# A nanobody against a Lachnospiraceae MurNAc-LAA domain

The starting design is a nanobody of 118 residues that meets its target, a MurNAc-LAA domain-containing protein from Lachnospiraceae, with all three CDR loops. Every structure and outcome here is a computer prediction, with no experiment to confirm it.

Target sequence: MRVYISPSSQTENVGVGSYGTEAARMQQLSNIVVAALRNMGHTVYGGDNSLTLSQRIQASNNTGVDCHVALHSNAGGGTGPEVWYYSTSNNGKRLAQNILAEIEDVSGCPKSRGVKGSTDYAELKQTSAPAVIVEVAFHDNASDVNWIIGHMNEIGQAIANGINAF

Starting nanobody: EVQLQASGGGLVQPGGSLRLSCAASGITISTYYMSWYRQAPGKQREVVATIYNDGDIDYQDSVEGRFTISRDMAKNTVYLQMNSLKPEDTAVYFCNAYKRFDGSLNYWGQGTQVTVSS

Structure prediction before any mutation:
């Protein structure tokens, strides 16, 4: 498949403990996902957070990828992974379910928050391919931060496995 | 202009109740993470409760079972019902509206003082 990977560029979101910024950790995760997808024989576009959101959406659309996957970590005092899809996209929902199921199988995964639909996010609404936003876990939760950092390779492989099954 | 108008603070005895309100204008609260934070003197601001854009709710462990966050979409208002108040709940309480992913929009209300003292 042709896959666009869109890691968060949000340097304003600082996690607890040794997490650092959302941008730094999601770039690290992106490198793992991109490498895993290429090892499976997929063509991967994006994969770095040097572009603005609008530029990433345009690049994804101009390339005509088969799917678009954004990588984020969450805030708000909660725990666990969730994956967003565009509410009316059946293929987006299936992609979200595949990815979340693989993340849930990673050792020590906090209780999943499920897949969630929205019509309000530009990265879901304005991309032409089936698209998801992965919220791996909460960077304002110390237990979640420890899990992300300690299992980064496994989480990246899990996301790639979910994409591969699409 | 986005405004978050917090109100409902005051002085109460331990075991008492207060209801905080946050009336929002310039945004539609259903598309935001709506949170209450609090800050005691000399401490960092901490999240107390969040109601997410999909209606999911999280509470800080120390307030779960005592505090209830809710929203009224018709009034574009978020509430924090605070029961069984303790001296440890004494703080300035802030309403927050946060929208992720689309350039991250983060708005803060002015604080309202809650004092729990005999």
């Amino acid at each position: 498949m042709r896959v666009y990977i869109s890691p968060s560029s949000q340097t304003e979101n600082v996690g607890v403990g040794s997490y650092g910024t959302e941008a730094a950790r999601m770039q690290q995760l992106s490198n793992i996902v991109v490498a895993a997808l290429r090892n499976m024989g997929h063509t991967v576009y994006g994969g770095d957070n040097s572009l603005t959101l609008s530029q990433r959406i345009q690049a994804s659309n101009n390339t005509g990828v088969d799917c678009h996957v954004a990588l984020h970590s969450n805030a708000g005092g909660g725990t666990g992974p969730e994956v967003w899809y565009y509410s009316t996209s059946n293929n987006g929902k299936r992609l979200a379910q595949n990815i979340l199921a693989e993340i849930e199988d990673v050792s020590g995964c906090p209780k999943s928050r499920g897949v969630k639909g929205s019509t309000d996010y530009a990265e879901l609404k304005q991309t032409s391919a089936p698209a998801v936003i992965v919220e791996v876990a909460f960077h304002d939760n110390a237990s979640d931060v420890n899990w992300i950092i300690g299992h980064m390779n496994e989480i990246g492989q899990a996301i790639a496995n979910g994409i591969n099954a699409f | 202009e986005v405004q978050l108008q917090a109100s409902g603070g005051g002085l109460v005895q331990p075991g008492g109740s207060l209801r905080l309100s946050c009336a929002a204008s310039g945004i539609t609260i259903s598309t935001y993470y709506m949170s209450w934070y609090r800050q005691a003197p000399g401490k960092q601001r901490e999240v107390v409760a969040t109601i997410y854009n999909d209606g999911d709710i999280d509470y800080q462990d120390s307030v779960e079972g005592r505090f209830t966050i809710s929203r009224d979409m018709a009034k574009n208002t978020v509430y924090l019902q605070m029961n069984s108040l303790k001296p440890e709940d004494t703080a300035v309480y802030f309403c927050n509206a946060y929208k992720r992913f689309d350039g991250s929009l983060n708005y803060w209300g002015q604080g309202t003082q809650v004092t729990v003292s005999s």

Numbering runs sequentially along each chain and follows no antibody scheme. In CDR3, the binder's R100 forms salt bridges with the target's E22 and E135, while F101 nestles among target residues H72, Y121, I133 and E135. In CDR2, the binder's T50 and Y52 lie along the target's glycine-rich loop at G76 to G78, and D54, D56 and D58 pair with the target's K116 and R113. From CDR1, Y33 hydrogen bonds to the target's N74, and T31 rests on its D120.

Each round tests one substitution on the running best, which is replaced only when the prediction improves.

## The CDR3 loop

Round 1 changes G to D at position 103, and predicted affinity increases. Neither residue makes lasting contact with the target, so the contacts do not explain the gain. Aspartate allows fewer backbone conformations than glycine and may steady the loop. D103 joins the running best.

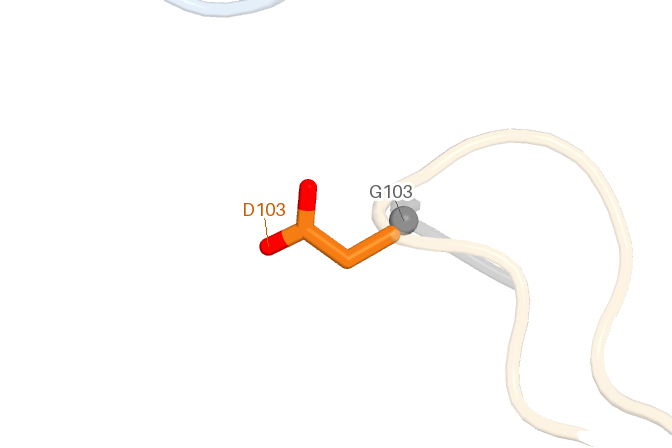
G to D at position 103, with the old side chain in gray and the new in orange; target residues would be blue, but none is close enough to be drawn. In every panel, a dashed line is a polar contact in that particular model; the text goes by what most predictions agree on, which may be fewer bonds.

In round 2, R to Y at position 100 is expected to reduce affinity. Arginine pairs with the target's E22 and E135 and hydrogen bonds to the backbone of S73. Tyrosine gives these up, leaning on N74 and E135 and bonding to Q10 through its own backbone. A neutral ring is probably a poor exchange for a positive charge between glutamates.

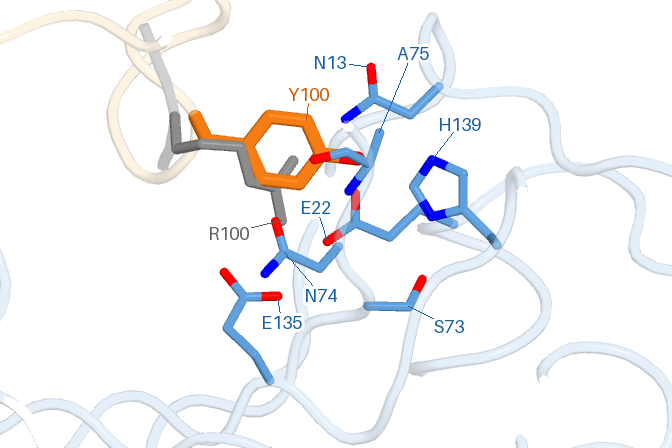
R to Y at position 100, with target residues including E22, S73, N74 and E135.

## CDR2 and the surface beneath it

Round 3 substitutes Y to P at position 52, and predicted affinity decreases sharply. Tyrosine lies against the target's G76 and F138 and hydrogen bonds to the G76 backbone, whereas proline keeps no hold on the target. The nanobody settles differently, and its Y33 and N53 lose their hydrogen bonds to the target's N74 and Y121. The tyrosine appears to help position the wider interface.

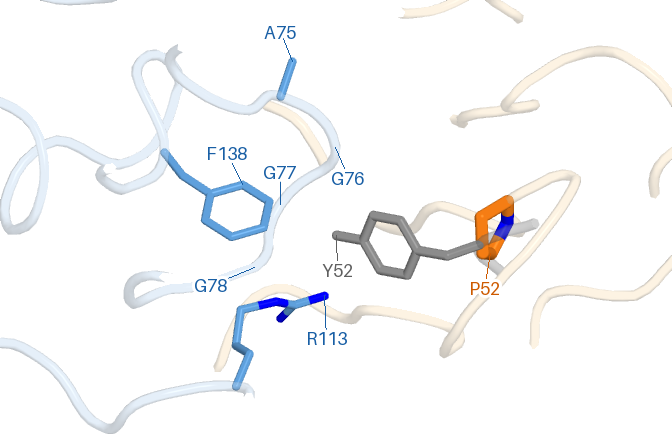
Y to P at position 52, with the target's A75 to G78, R113 and F138.

With D to Y at position 54 in round 4, predicted affinity falls. Both side chains touch the target's W84 and K116, but only aspartate forms a salt bridge with K116. Tyrosine's new hydrogen bonds to the target's E82 and R113 apparently do not compensate.

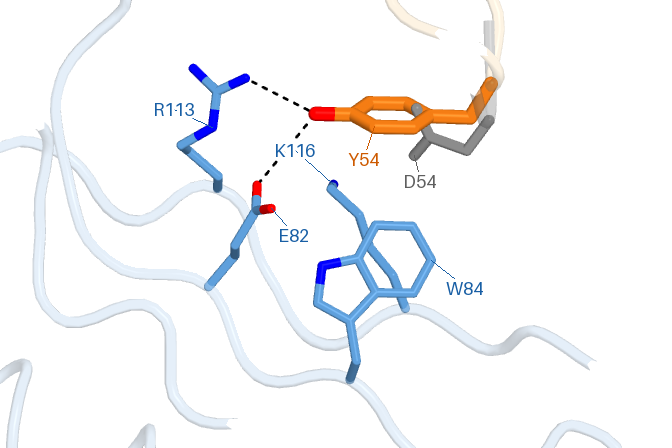
D to Y at position 54, with the target's E82, W84, R113 and K116.

Round 5 tries N to V at position 53 and leaves predicted affinity essentially unchanged. A hydrogen bond to the target's Y121 gives way to nonpolar contact with its W84, which may be an even trade. The running best keeps N53.

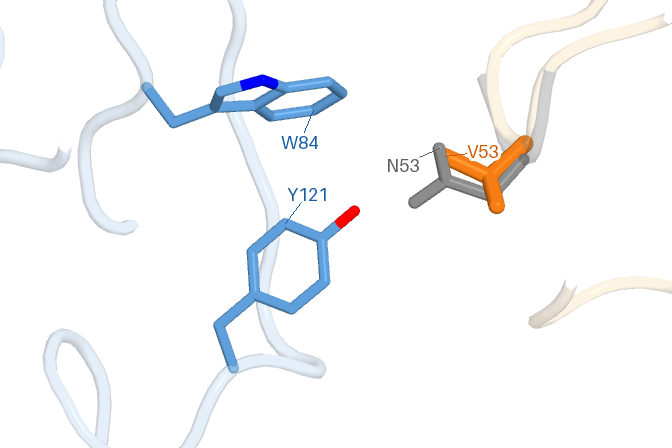
N to V at position 53, with the target's W84 and Y121.

D to E at position 54, in round 6, is expected to reduce affinity. Glutamate preserves the salt bridge with the target's K116 and the contact with W84, but its extra carbon brings a negative charge near the target's E82. Taken with round 4, this suggests that the site wants a side chain that is both acidic and short.

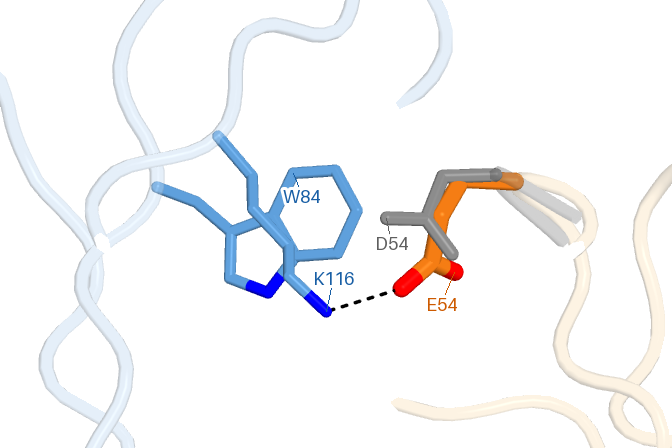
D to E at position 54, with the target's W84 and K116.

## Around the target's glutamates and glycine-rich loop

Round 7 changes R to T at position 100, and predicted affinity decreases. Threonine only grazes the target's E22, S73, E135 and their neighbors, so arginine's salt bridges and its bond to the S73 backbone disappear. A large neutral residue and a small one have now both fallen short, pointing to the value of positive charge on a long side chain.

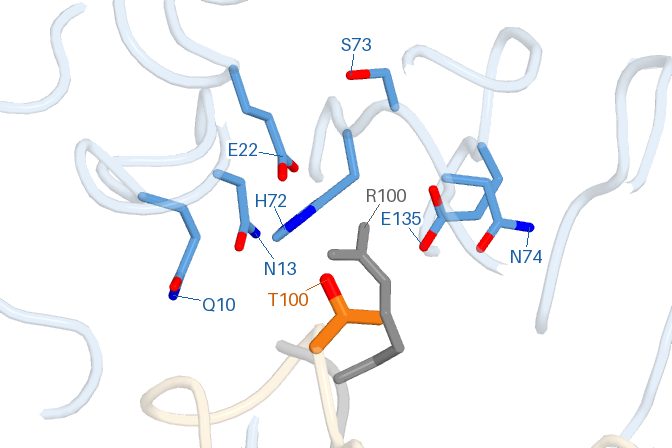
R to T at position 100, with target residues including E22, H72, S73 and E135.

In round 8, T to S at position 50 lowers predicted affinity. Serine touches the target's G76 and hydrogen bonds to its backbone just as threonine does, so the contacts offer no clear reason. Threonine's methyl group may fill space or help orient the hydroxyl.

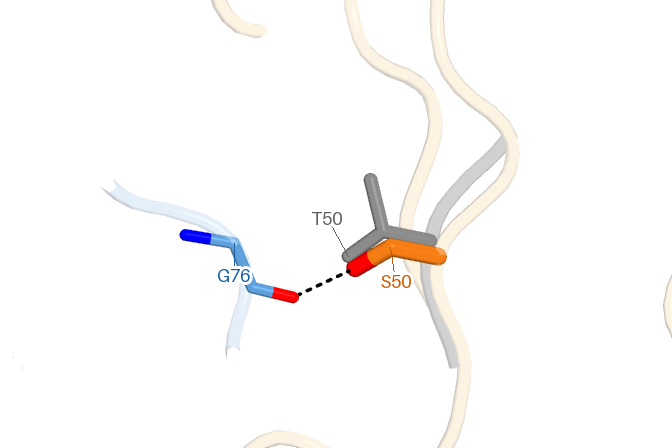
T to S at position 50, with the target's G76.

Round 9 makes the substitution Y to R at position 33, which is expected to reduce affinity greatly. Arginine keeps the hydrogen bond to the target's N74, adds one to the A75 backbone and forms a salt bridge with E135. Elsewhere, though, the binder's Y52 loses its grip on the target's G76, and N53 its bond to Y121. The likely lesson is that local gains can cost more than they bring when they unsettle a neighboring loop.

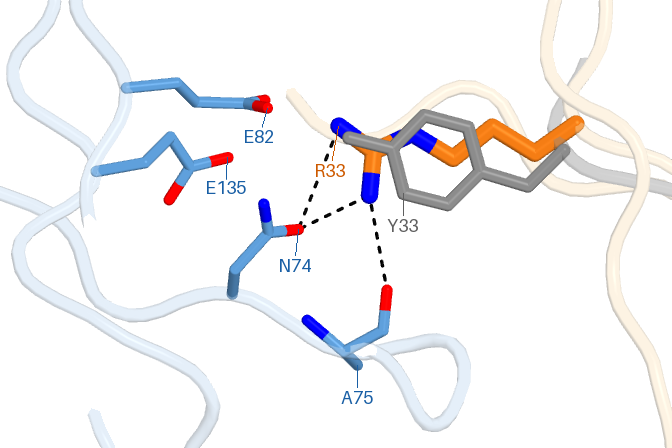
Y to R at position 33, with the target's N74, A75, E82 and E135.

Predicted affinity drops steeply in round 10, with Y to H at position 52. Histidine still touches the target's F138 but loses both the contact and the hydrogen bond with G76. As with proline, the binder's Y33 also lets go of the target's N74. The smaller ring seems unable to span the gap between F138 and the glycine-rich loop.

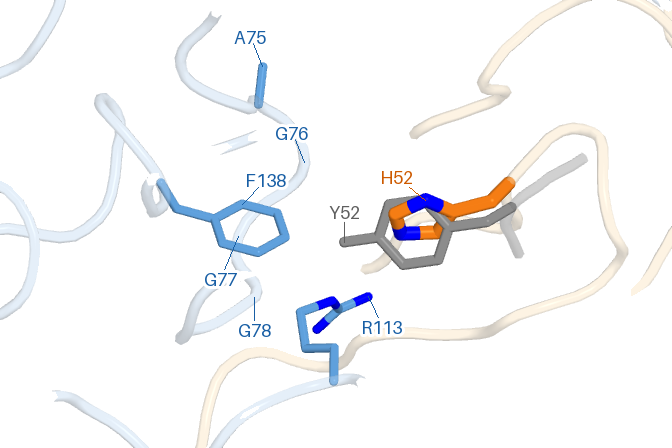
Y to H at position 52, with the target's A75 to G78, R113 and F138.

## The tip of CDR3 and the edge of CDR2

Round 11 brings D to S at position 102, and predicted affinity decreases. Aspartate rests against the target's L53 and hydrogen bonds to the backbone of A122. Serine merely brushes L53, perhaps because it is too short to reach either partner well.

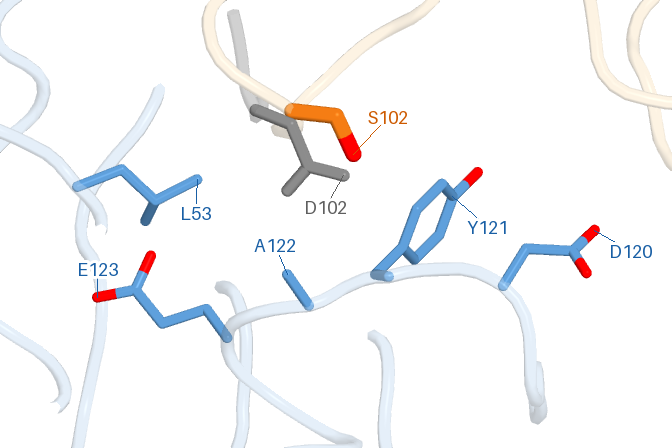
D to S at position 102, with the target's L53 and D120 to E123.

F to V at position 101, in round 12, is expected to reduce affinity. In the running best, phenylalanine fills a pocket lined by the target's H72, W84, Y121, I133 and E135. Valine reaches only Y121 and I133, and presumably leaves part of the pocket empty.

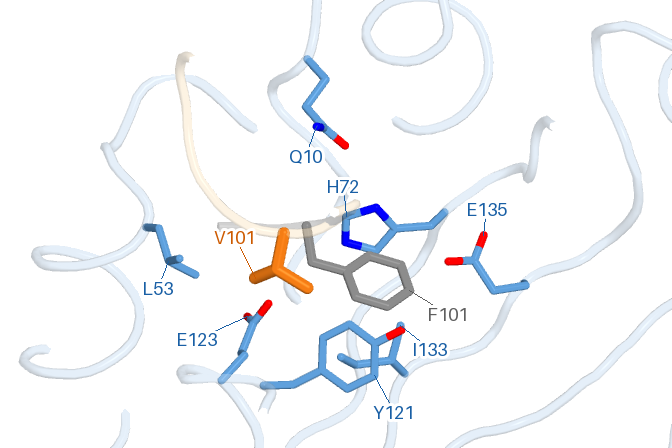
F to V at position 101, with target residues including H72, Y121, I133 and E135.

Round 13 substitutes D to F at position 56, and predicted affinity goes down. The salt bridge with the target's K116 is replaced by a ring lying against its R113. Aromatic rings can pair well with arginine, but this basic patch seems to prefer an opposite charge.

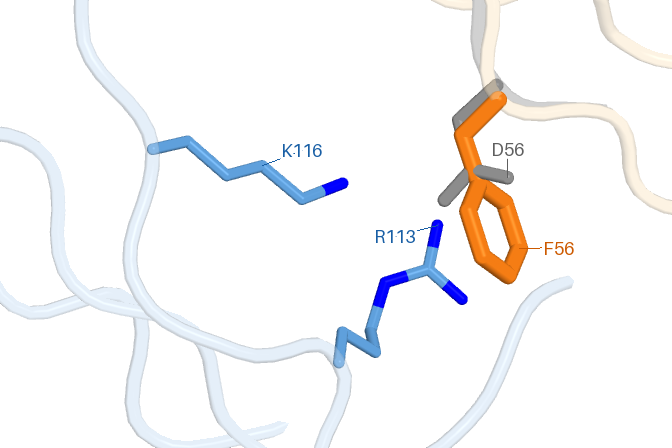
D to F at position 56, with the target's R113 and K116.

In round 14, F to M at position 101 also decreases predicted affinity. Methionine reaches the same target residues as phenylalanine, so lost partners cannot be the explanation. Considering valine too, the pocket probably favors a broad, rigid ring over a small or flexible hydrophobic side chain.

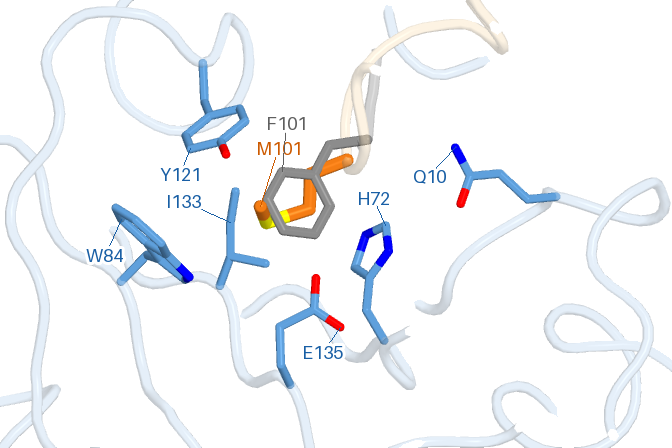
F to M at position 101, with target residues including H72, W84, Y121 and I133.

## The base of CDR3 and the glycine-rich loop

Round 15 changes K to F at position 99, which is expected to enhance affinity. Lysine has no consistent partner on the target, while phenylalanine settles against the target's D120 and Y121. The binder's T31 also regains its contact with D120. The benefit plausibly comes from covering more surface with a side chain that previously contributed little. F99 is carried forward alongside D103.

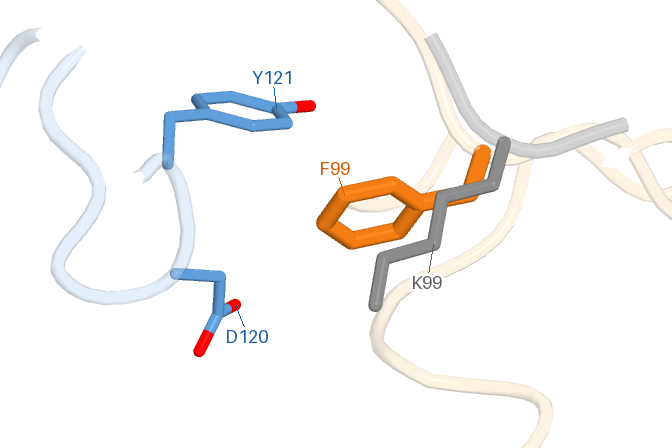
K to F at position 99, with the target's D120 and Y121.

With Y to F at position 52 in round 16, predicted affinity decreases. The ring still touches the target's G76, R113 and F138, but without the hydroxyl, the hydrogen bonds to the G76 and G78 backbone are gone. The binder's T50 also loses close contact with G76, while D102 gains contacts with the target's Y121 and A122. The loss is milder than with proline or histidine, suggesting that ring and hydroxyl each contribute.

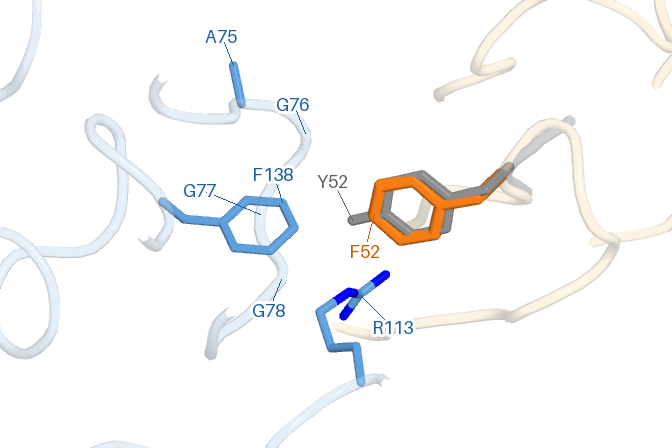
Y to F at position 52, with the target's A75 to G78, R113 and F138.

Round 17 tries Y to W at position 98, and predicted affinity increases. Tyrosine's hydrogen bond to the target's N13 gives way to a larger ring resting on N13 and A75. The binder's R100 gains hydrogen bonds to the target's Q10 and N74, although Y52, F101 and D102 lose their respective contacts with the target's G78, W84 and L53. Broader coverage and a better seated arginine may outweigh those losses. W98 enters the running best.

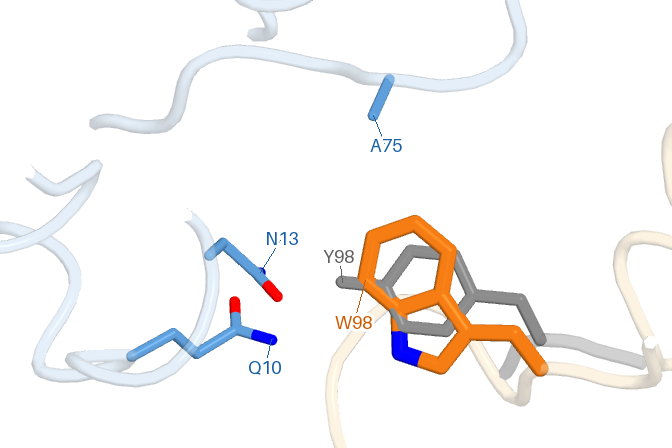
Y to W at position 98, with the target's Q10, N13 and A75.

## What this target wants

The best design overall carries three substitutions, all in CDR3: Y to W at position 98, K to F at position 99 and G to D at position 103. Its modelled interface is confident, and its predicted affinity is far higher than that of the starting design. In this model, D103 now hydrogen bonds to the target's Q10.

Final nanobody: EVQLQASGGGLVQPGGSLRLSCAASGITISTYYMSWYRQAPGKQREVVATIYNDGDIDYQDSVEGRFTISRDMAKNTVYLQMNSLKPEDTAVYFCNAWFRFDDSLNYWGQGTQVTVSS

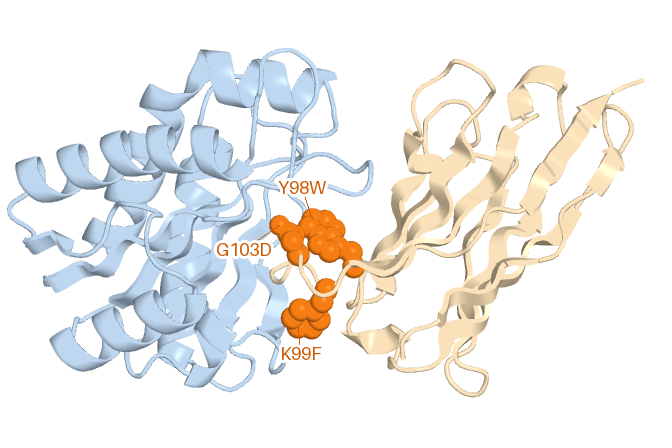
The whole final complex, with the target in pale blue, the binder in pale orange and the side chains that differ from the start as orange spheres.

In CDR3, the predictions favor a long, positive side chain at binder position 100, between the target's E22 and E135, and phenylalanine at 101 to fill the pocket by H72, Y121 and I133. They also favor large aromatics at 98 and 99, covering the target's N13, A75 and Y121, and aspartate at 102 and 103.

Along the target's glycine-rich loop, they favor tyrosine at binder position 52, for both its ring and its hydroxyl, supported by threonine at 50 and tyrosine at 33. The target's K116 is best met by aspartates at 54 and 56, while position 53 accepts asparagine or valine.

The predictions argue against giving up these charge pairs, shrinking the anchoring rings or extending an acid toward the target's E82. Above all, they disfavor substitutions that loosen the binder's Y52 from the target's G76, even when new contacts form nearby.